# Fitting a nanobody to the helical face of an ArnR1-like domain

The surface this nanobody covers is mostly helical: a hydrophobic strip along the target's last helix, bordered by lysines and acidic residues, with neighbouring helices alongside. The target is an ArnR1-like winged helix-turn-helix domain-containing protein from Methanosarcinaceae.

Target sequence: MIHLGGINIKRRSKTDIAEEILKVAMNGANKTHIVNEANINFNIASRYLEMLNEKELIKHENGFFITTDKGKIFHGIAKELKL

Starting nanobody: EVQLVESGGGLVQPGRSLTLSCAASGFLSSFLLVGWYRQAPGKQRELVAAILRSKPSYADSVKGRFTISRDNAKNSIYLQMNSLRPEDTALYYCAAAKRYTYEFDYWGQGTQVTVSS

Computed backbone of the complex, before any changes:
Amino acid sequence: MIHLGGINIKRRSKTDIAEEILKVAMNGANKTHIVNEANINFNIASRYLEMLNEKELIKHENGFFITTDKGKIFHGIAKELKL
Amino acid sequence: EVQLVESGGGLVQPGRSLTLSCAASGFLSSFLLVGWYRQAPGKQRELVAAILRSKPSYADSVKGRFTISRDNAKNSIYLQMNSLRPEDTALYYCAAAKRYTYEFDYWGQGTQVTVSS
């Protein structure tokens, strides 16, 4: 087992990041909350939130993000992508 | 080329059941994702159910009442709608996608479901 200073860094797919953002925003979150909980930087969060909003998986109102019903459906089936 | 054609819509009383069917003219097995949308007058189209491979998921408003299924051998997608309510009144669309992109690329023309006394 390799231990690197108590930090395990995993490579995450585009789908993994999107699914974590949808999870964090289930009850609503601002961007800072998403950045911290999904363990991503501000630029990555902004790109994903824009994409998720464009695809209607998340909605944005006054700096607040909440996962839509479509977003919940896609989050619920995403476990079938554990490959 | 794939076409999706819905059928089974109609006028039903509240509390009754209805089964929608969606016939695919091509190989349904080539689609990773299938789903059902609905659009009520003056409302945005909303996804109500989807299946990724064999795993279904549902919008909160229809959980426990609606069941989506797919039969690749018959090239058909179904939506069983039980305990229908007036708010289920909408044009229902079958949709499908070959890739997981959070969007559907193939759409039917829709079938009308009206729930009214």
């Amino acid at each position: 087992m390799i231990h690197l200073g108590g930090i395990n860094i995993k490579r995450r797919s585009k789908t993994d990041i999107a699914e974590e953002i949808l999870k964090v925003a289930m009850n609503g979150a601002n961007k800072t909350h998403i950045v911290n909980e999904a363990n991503i930087n501000f630029n990555i969060a902004s790109r994903y939130l824009e994409m998720l909003n464009e695809k209607e998986l998340i909605k944005h109102e006054n700096g607040f993000f909440i996962t839509t019903d479509k977003g919940k459906i896609f989050h619920g089936i995403a476990k079938e992508l554990k490959l | 080329e794939v076409q999706l054609v819905e059928s089974g819509g109609g006028l039903v009383q509240p509390g009754r059941s209805l089964t929608l069917s969606c016939a695919a003219s091509g190989f349904l097995s080539s689609f990773l994702l299938v789903g059902w949308y609905r659009q009520a007058p003056g409302k945005q189209r909303e996804l109500v159910a989807a299946i990724l491979r064999s795993k279904p998921s549902y919008a909160d408003s229809v959980k426990g009442r609606f069941t989506i299924s797919r039969d690749n051998a018959k090239n058909s997608i179904y939506l069983q709608m039980n305990s229908l309510r007036p708010e289920d009144t909408a044009l229902y669309y079958c949709a499908a996608a070959k890739r997981y992109t959070y969007e559907f690329d193939y759409w039917g023309q829709g079938t009308q479901v009206t729930v009214s006394s």

Numbering runs sequentially along each chain, without an antibody scheme. All structures and outcomes here are computed predictions, plausible but untested by experiment.

The strip consists of target Ile73, Phe74, Ile77 and Leu81. The binder surrounds Phe74 with Leu33 from CDR1, Leu47 from the framework, and Tyr100, Tyr102 and Phe104 from CDR3. Its CDR2 follows the helix out to target Glu80.

## The CDR3 tyrosines and the CDR2 flank

Once binder Ser57 goes to Asn, Thr101 to Gly and Tyr102 to Thr, predicted binding is far looser. In the starting design, Tyr102 lies against target Ala18, Met51, Lys55, Leu57 and Phe74 and hydrogen-bonds to Glu19, while Ser57 bonds to the backbone of target Ile73. The variant has no reliable placement. Threonine probably cannot span the tyrosine's site, though the other changes may contribute.

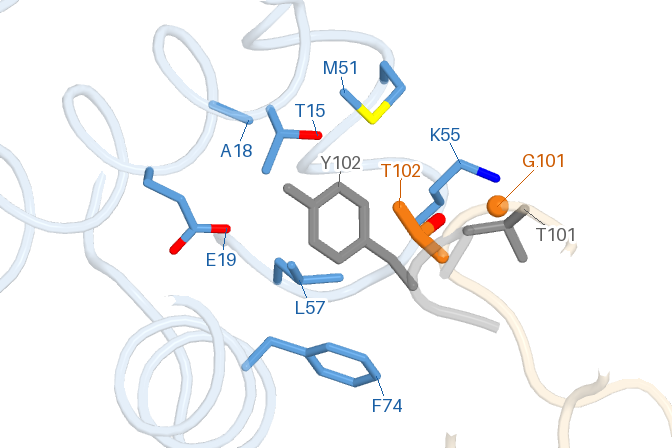
Tyr102 to Thr and Thr101 to Gly, overlaid on the earlier pose near target Ala18, Glu19 and Phe74, with old side chains gray, new ones orange and target residues blue. Each close-up shows one of several predicted models, with close polar atoms joined by dashes; only those that persist from model to model count as bonds in the text.

Changing binder Lys55 to Arg and Tyr100 to Phe weakens predicted binding. Arg55 forms a salt bridge with target Glu80 but leaves Ile77. Phe100 adds contact with target Thr15 and Ala78, yet has no hydroxyl to bond to the Phe74 backbone. Binder Tyr102 also loses its hydrogen bonds to target Glu19 and Lys70 while gaining one to Thr15, so the cost is hard to assign.

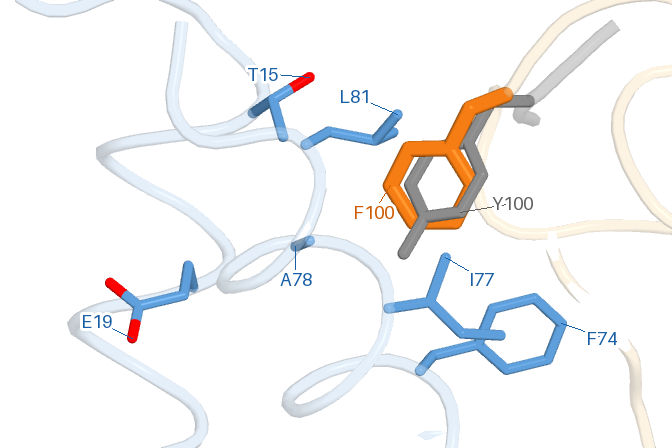
Tyr100 to Phe beside target Thr15, Phe74, Ile77, Ala78 and Leu81.

With binder Ala50 changed to Met and Tyr102 to Ile, modelled binding appears greatly diminished, and no dependable complex emerges. Ala50 only grazes target Ile73 and Ile77. Methionine may crowd that gap, while branched isoleucine lacks the tyrosine's reach.

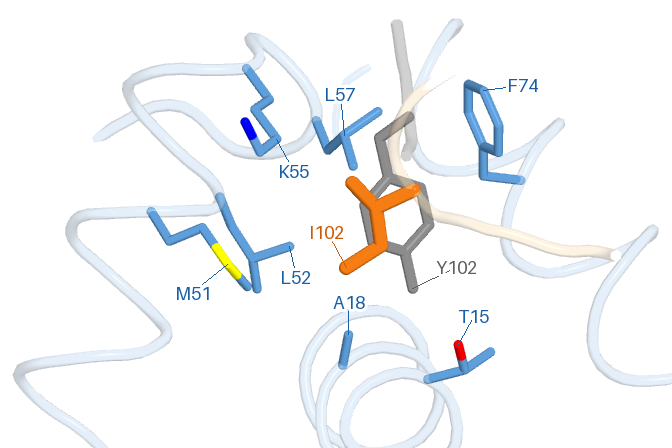
Tyr102 to Ile near target Ala18, Met51, Leu57 and Phe74.

For binder Ala50 to Leu with Tyr102 to Phe, the predicted verdict is a severely impaired binder whose position is uncertain. Phenylalanine keeps the ring but cannot hydrogen-bond to target Glu19. That does not prove the hydroxyl essential, because extra bulk at binder position 50 could equally be responsible.

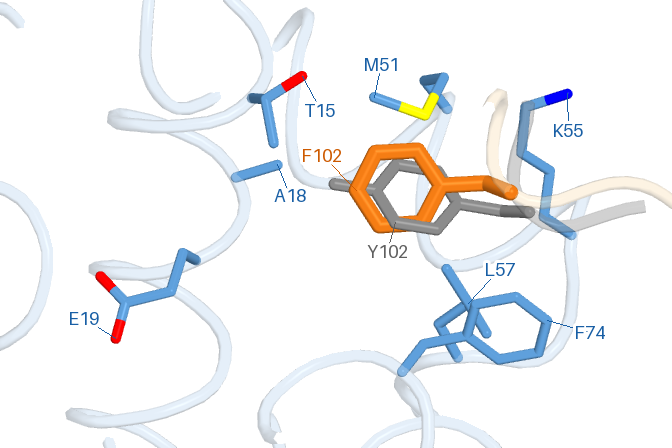
Tyr102 to Phe near target Ala18, Glu19, Leu57 and Phe74.

Once binder Lys55 goes to Arg, Tyr100 to Phe and Thr101 to Ser, the nanobody is expected to bind more loosely. Arg55 and Phe100 make the same trades as before, and Ser101, like threonine, only brushes target Lys55. Binder Leu33 shifts from target Phe74 to Ile77, and binder Ser57 stops packing against Ile73. Serine does not rescue the pair, and the starting design remains the current lead.

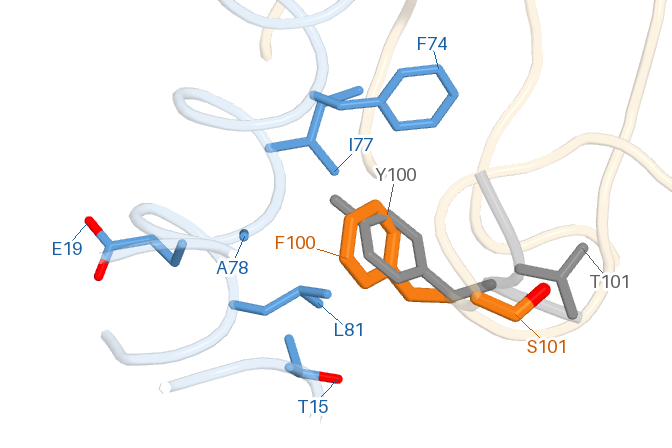
Tyr100 to Phe and Thr101 to Ser, with target Thr15, Glu19, Phe74 and Leu81.

## Along the strip, from target Lys70 to Leu81

Changing binder Leu52 to Val and Glu103 to Asp improves predicted binding. Valine still covers target Ile77, Glu80 and Leu81, while the shorter acid switches its salt bridge from target Lys55 to Lys70. Binder Leu32, Leu33 and Ala59 gain contact with target Leu81, Ile77 and Asp69 respectively, suggesting a closer fit along the helix. Both changes carry forward into the current lead.

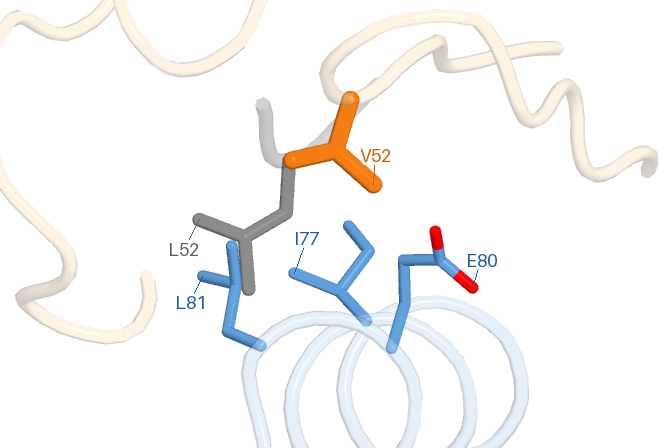
Leu52 to Val against target Ile77, Glu80 and Leu81.

With binder Leu33 changed to Gly and Tyr58 to Asp, computed binding appears sharply diminished, with no trustworthy pose. Glycine removes a side chain that covers target Phe74 and Ile77, probably leaving a cavity. Tyr58 hardly meets target Ile73, but replacing it might disturb CDR2 itself.

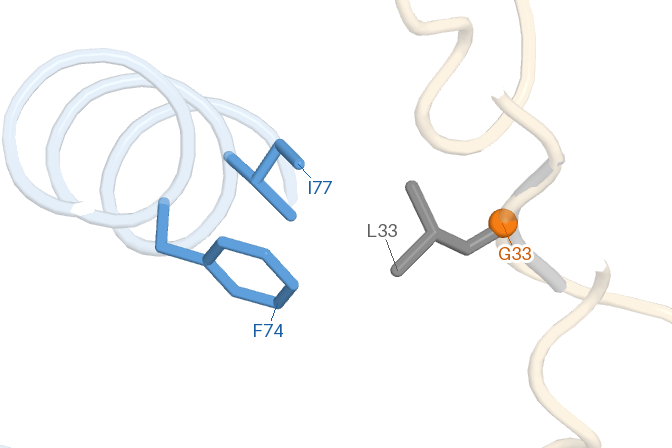
Leu33 to Gly, overlaid on the earlier pose beside target Phe74 and Ile77.

For binder Val52 to Trp with Phe104 to Tyr, the prediction is a much poorer binder that cannot be placed reliably. Tryptophan may be too large for valine's seat on target Ile77, Glu80 and Leu81. Tyrosine, meanwhile, adds a polar group to a ring that meets hydrophobic target Phe74.

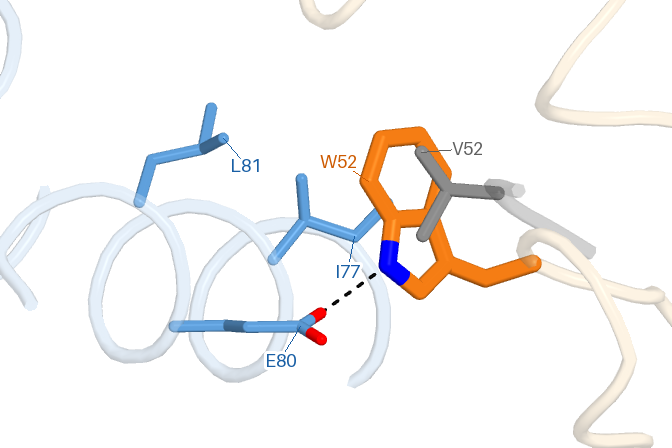
Val52 to Trp near target Ile77, Glu80 and Leu81.

Once binder Val52 goes to Thr, Ala97 to Asp and Tyr100 to Leu, the modelled grip is far looser. Thr52 hydrogen-bonds to target Glu80 but leaves Leu81, and binder Arg53 loses its bond to the Glu80 backbone. Leu100 keeps most of the tyrosine's packing, without its hydrogen bond. Position 97 has no steady target contact either way, so any cost from aspartate may arise within the nanobody.

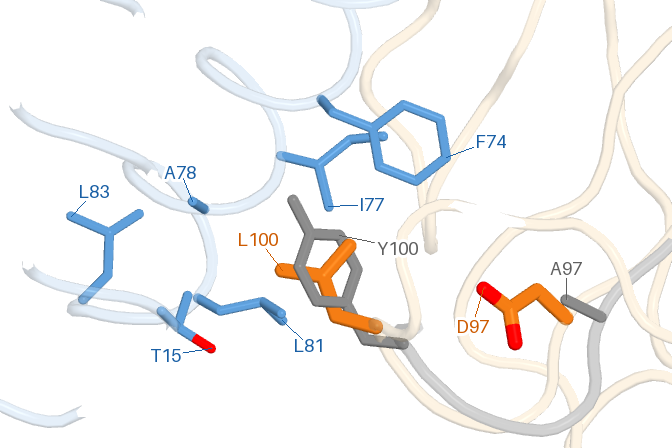
Tyr100 to Leu and Ala97 to Asp, with target Phe74, Ile77, Ala78 and Leu81.

Changing binder Val52 to Leu, Lys55 to Arg and Asp103 to Glu greatly weakens predicted binding. This amounts to the starting design plus Arg55, which again pairs with target Glu80. Glu103 returns to target Lys55, and binder Leu32 and Leu33 give up their gains on the strip. The added salt bridge apparently cannot offset those shifts.

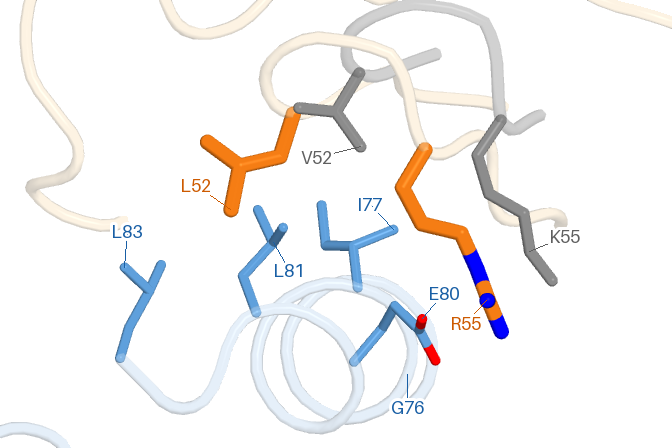
Val52 to Leu and Lys55 to Arg beside target Ile77, Glu80 and Leu81.

## Around target Phe74 and the helix edge

With binder Ser57 changed to Tyr, Tyr100 to Trp and Thr101 to Ile, predicted binding appears diminished. Tyr57 extends from target Ile73 to Gly76 and Ile77 and bonds to the Gly76 backbone. Trp100, however, loses target Leu81, Leu83 and the bond to Phe74, so the larger ring may fit the strip less well. Ile101 stays peripheral.

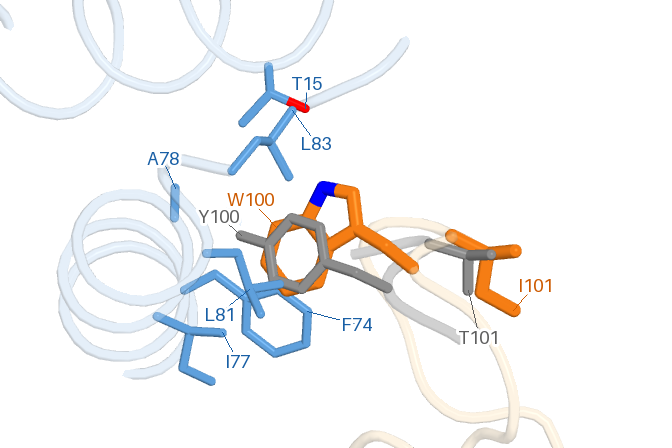
Tyr100 to Trp and Thr101 to Ile, with target Phe74, Ile77, Leu81 and Leu83.

For binder Tyr100 to Val with Phe104 to Met, the computed verdict is severe impairment, without a dependable pose. Both original rings touch target Phe74, and Tyr100 stretches on to Leu81 and Leu83. Valine is probably too short, and flexible methionine may be a poor substitute for a flat ring.

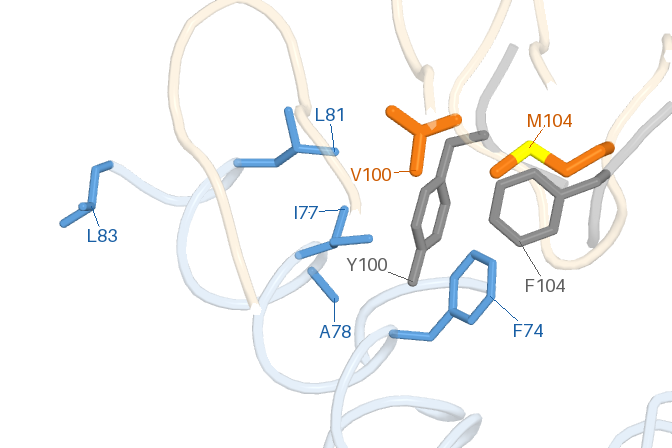
Tyr100 to Val and Phe104 to Met near target Phe74, Ala78 and Leu81.

Once binder Leu33 goes to Ile and Tyr100 to Thr, binding is predicted to be much looser, and the arrangement becomes uncertain. Both original residues cover target Phe74 and Ile77. Their replacements branch close to the backbone, which may spoil that fit, and threonine is also short and polar.

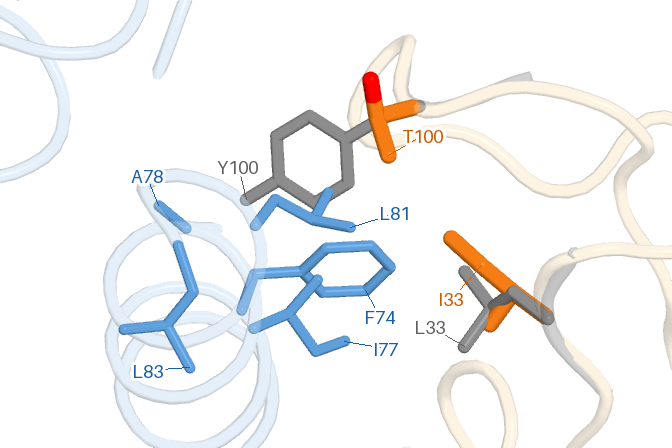
Tyr100 to Thr and Leu33 to Ile near target Phe74, Ile77 and Leu81.

Changing binder Lys55 to His and Tyr102 to Leu weakens modelled binding. Histidine keeps the contact with target Glu80. Leu102 retains target Leu57 but exchanges Ala18 and Phe74 for Met51 and Lys55, suggesting that it fills only one side of the tyrosine's site.

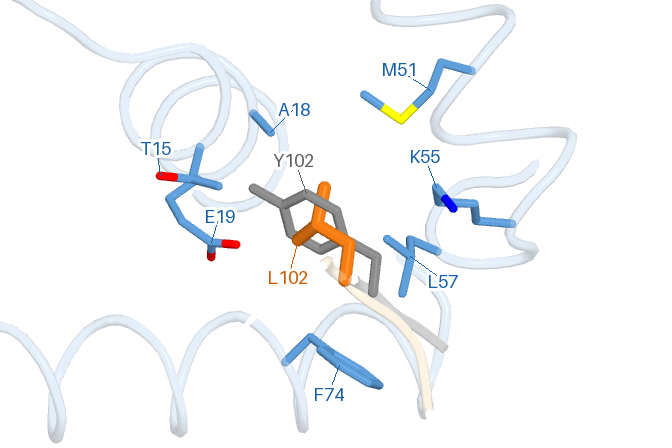
Tyr102 to Leu among target Ala18, Met51, Lys55, Leu57 and Phe74.

With binder Val52 and Tyr102 both changed to Lys, predicted binding appears drastically reduced, and no convincing placement remains. Charged side chains replace those covering target Ile77 and Leu81 at one site and Ala18, Leu57 and Phe74 at the other. Shedding water to meet such greasy surfaces is probably costly.

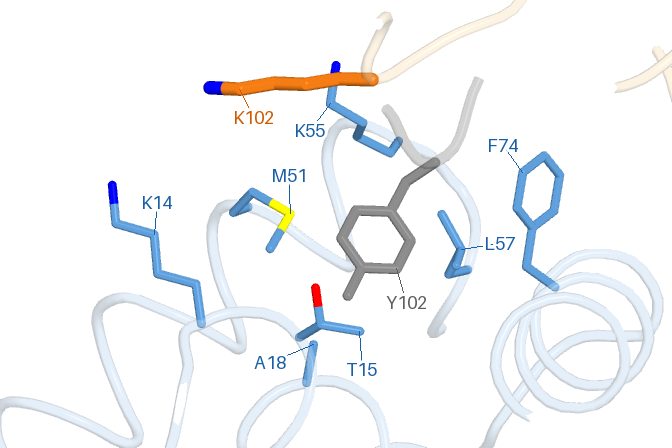
Tyr102 to Lys, overlaid on the earlier pose near target Ala18, Lys55, Leu57 and Phe74.

For binder Ser57 to Glu with Tyr100 to Leu, the predicted verdict is an improved binder. Glu57 lies along target Ile73 and Gly76 with no salt bridge, so its length may matter more than its charge. Leu100 holds target Phe74, Ala78 and Leu81 but loses Ile77, Leu83 and the backbone hydrogen bond, so the contacts only partly explain the gain. Both changes join the current lead. Leucine's earlier poor showing therefore probably owes more to its partners, Thr52 and Asp97.

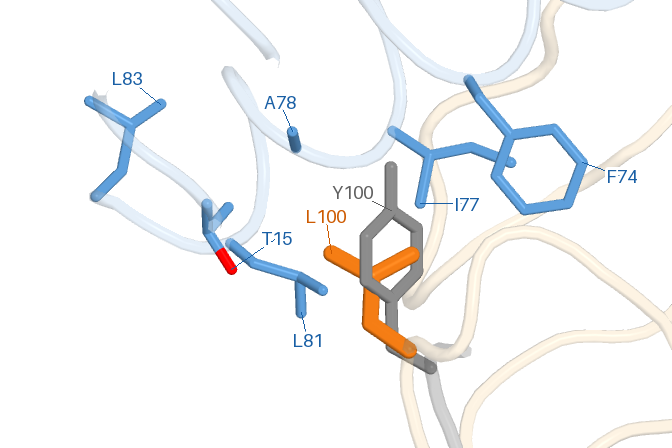
Tyr100 to Leu against target Phe74, Ile77, Ala78 and Leu81.

Once binder Val52 goes to Leu, Ser54 to Thr and Leu100 to Phe, the nanobody is predicted to bind more tightly. Leu52 keeps valine's contacts, and position 54, previously without a steady partner, hydrogen-bonds through its backbone to target Glu80. Binder Phe100, Leu33 and Glu57 all pick up target Ile77, and Tyr102 bonds to target Glu19 again. Fuller burial of Ile77 is a plausible reason, though no change is isolated. All three are kept.

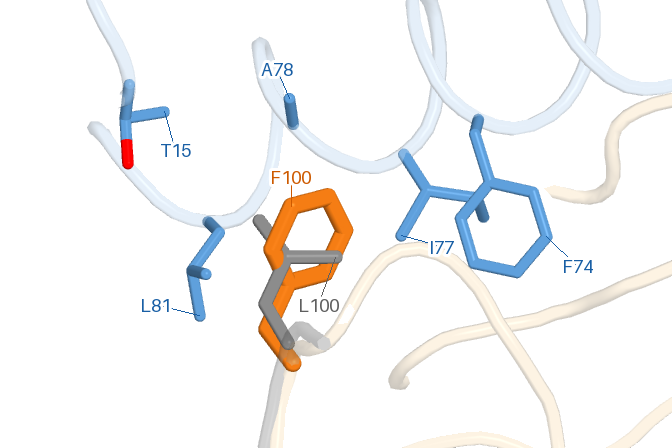
Leu100 to Phe against target Phe74, Ile77, Ala78 and Leu81.

## The whole interface

This last variant is the best overall, with a confidently modelled interface and far better predicted binding than the start. Its net changes are Ser54 to Thr, Ser57 to Glu, Tyr100 to Phe and Glu103 to Asp.

Final nanobody: EVQLVESGGGLVQPGRSLTLSCAASGFLSSFLLVGWYRQAPGKQRELVAAILRTKPEYADSVKGRFTISRDNAKNSIYLQMNSLRPEDTALYYCAAAKRFTYDFDYWGQGTQVTVSS

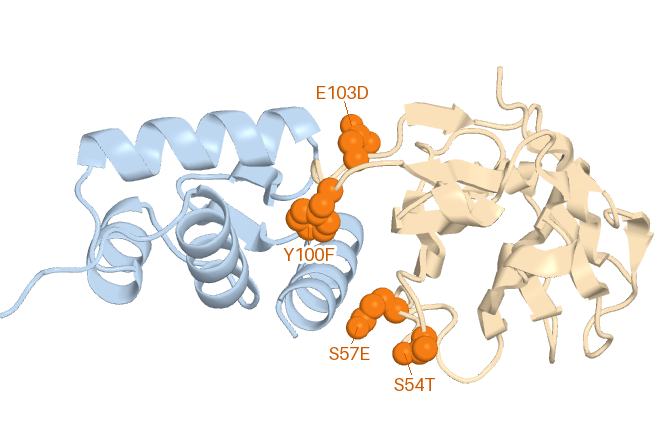
The final complex, with the target pale blue, the binder pale orange and side chains that differ from the start as orange spheres.

The predictions favor close hydrophobic coverage of target Phe74, Ile77 and Leu81. On the binder, that means leucines at 32, 33 and 47, phenylalanine at 104, and leucine or valine at 52. Position 100 suits phenylalanine or leucine and needs no hydroxyl. Position 102 favors tyrosine, which reaches both target Phe74 and Glu19; every replacement fares worse, although always alongside other changes.

At the rim, the favored combination is binder Asp103 pairing with target Lys70, Asp60 with target Lys72, Glu57 lying along the helix, and the Thr54 backbone bonding to target Glu80. With the caution that changes come in groups, the predictions disfavor added bulk at binder position 50, polar, charged or very large residues at 52, and short branched residues or tryptophan at 100. Variants that replace binder Leu33, Lys55 or Phe104 also fare worse, even when Arg55 supplies an extra salt bridge.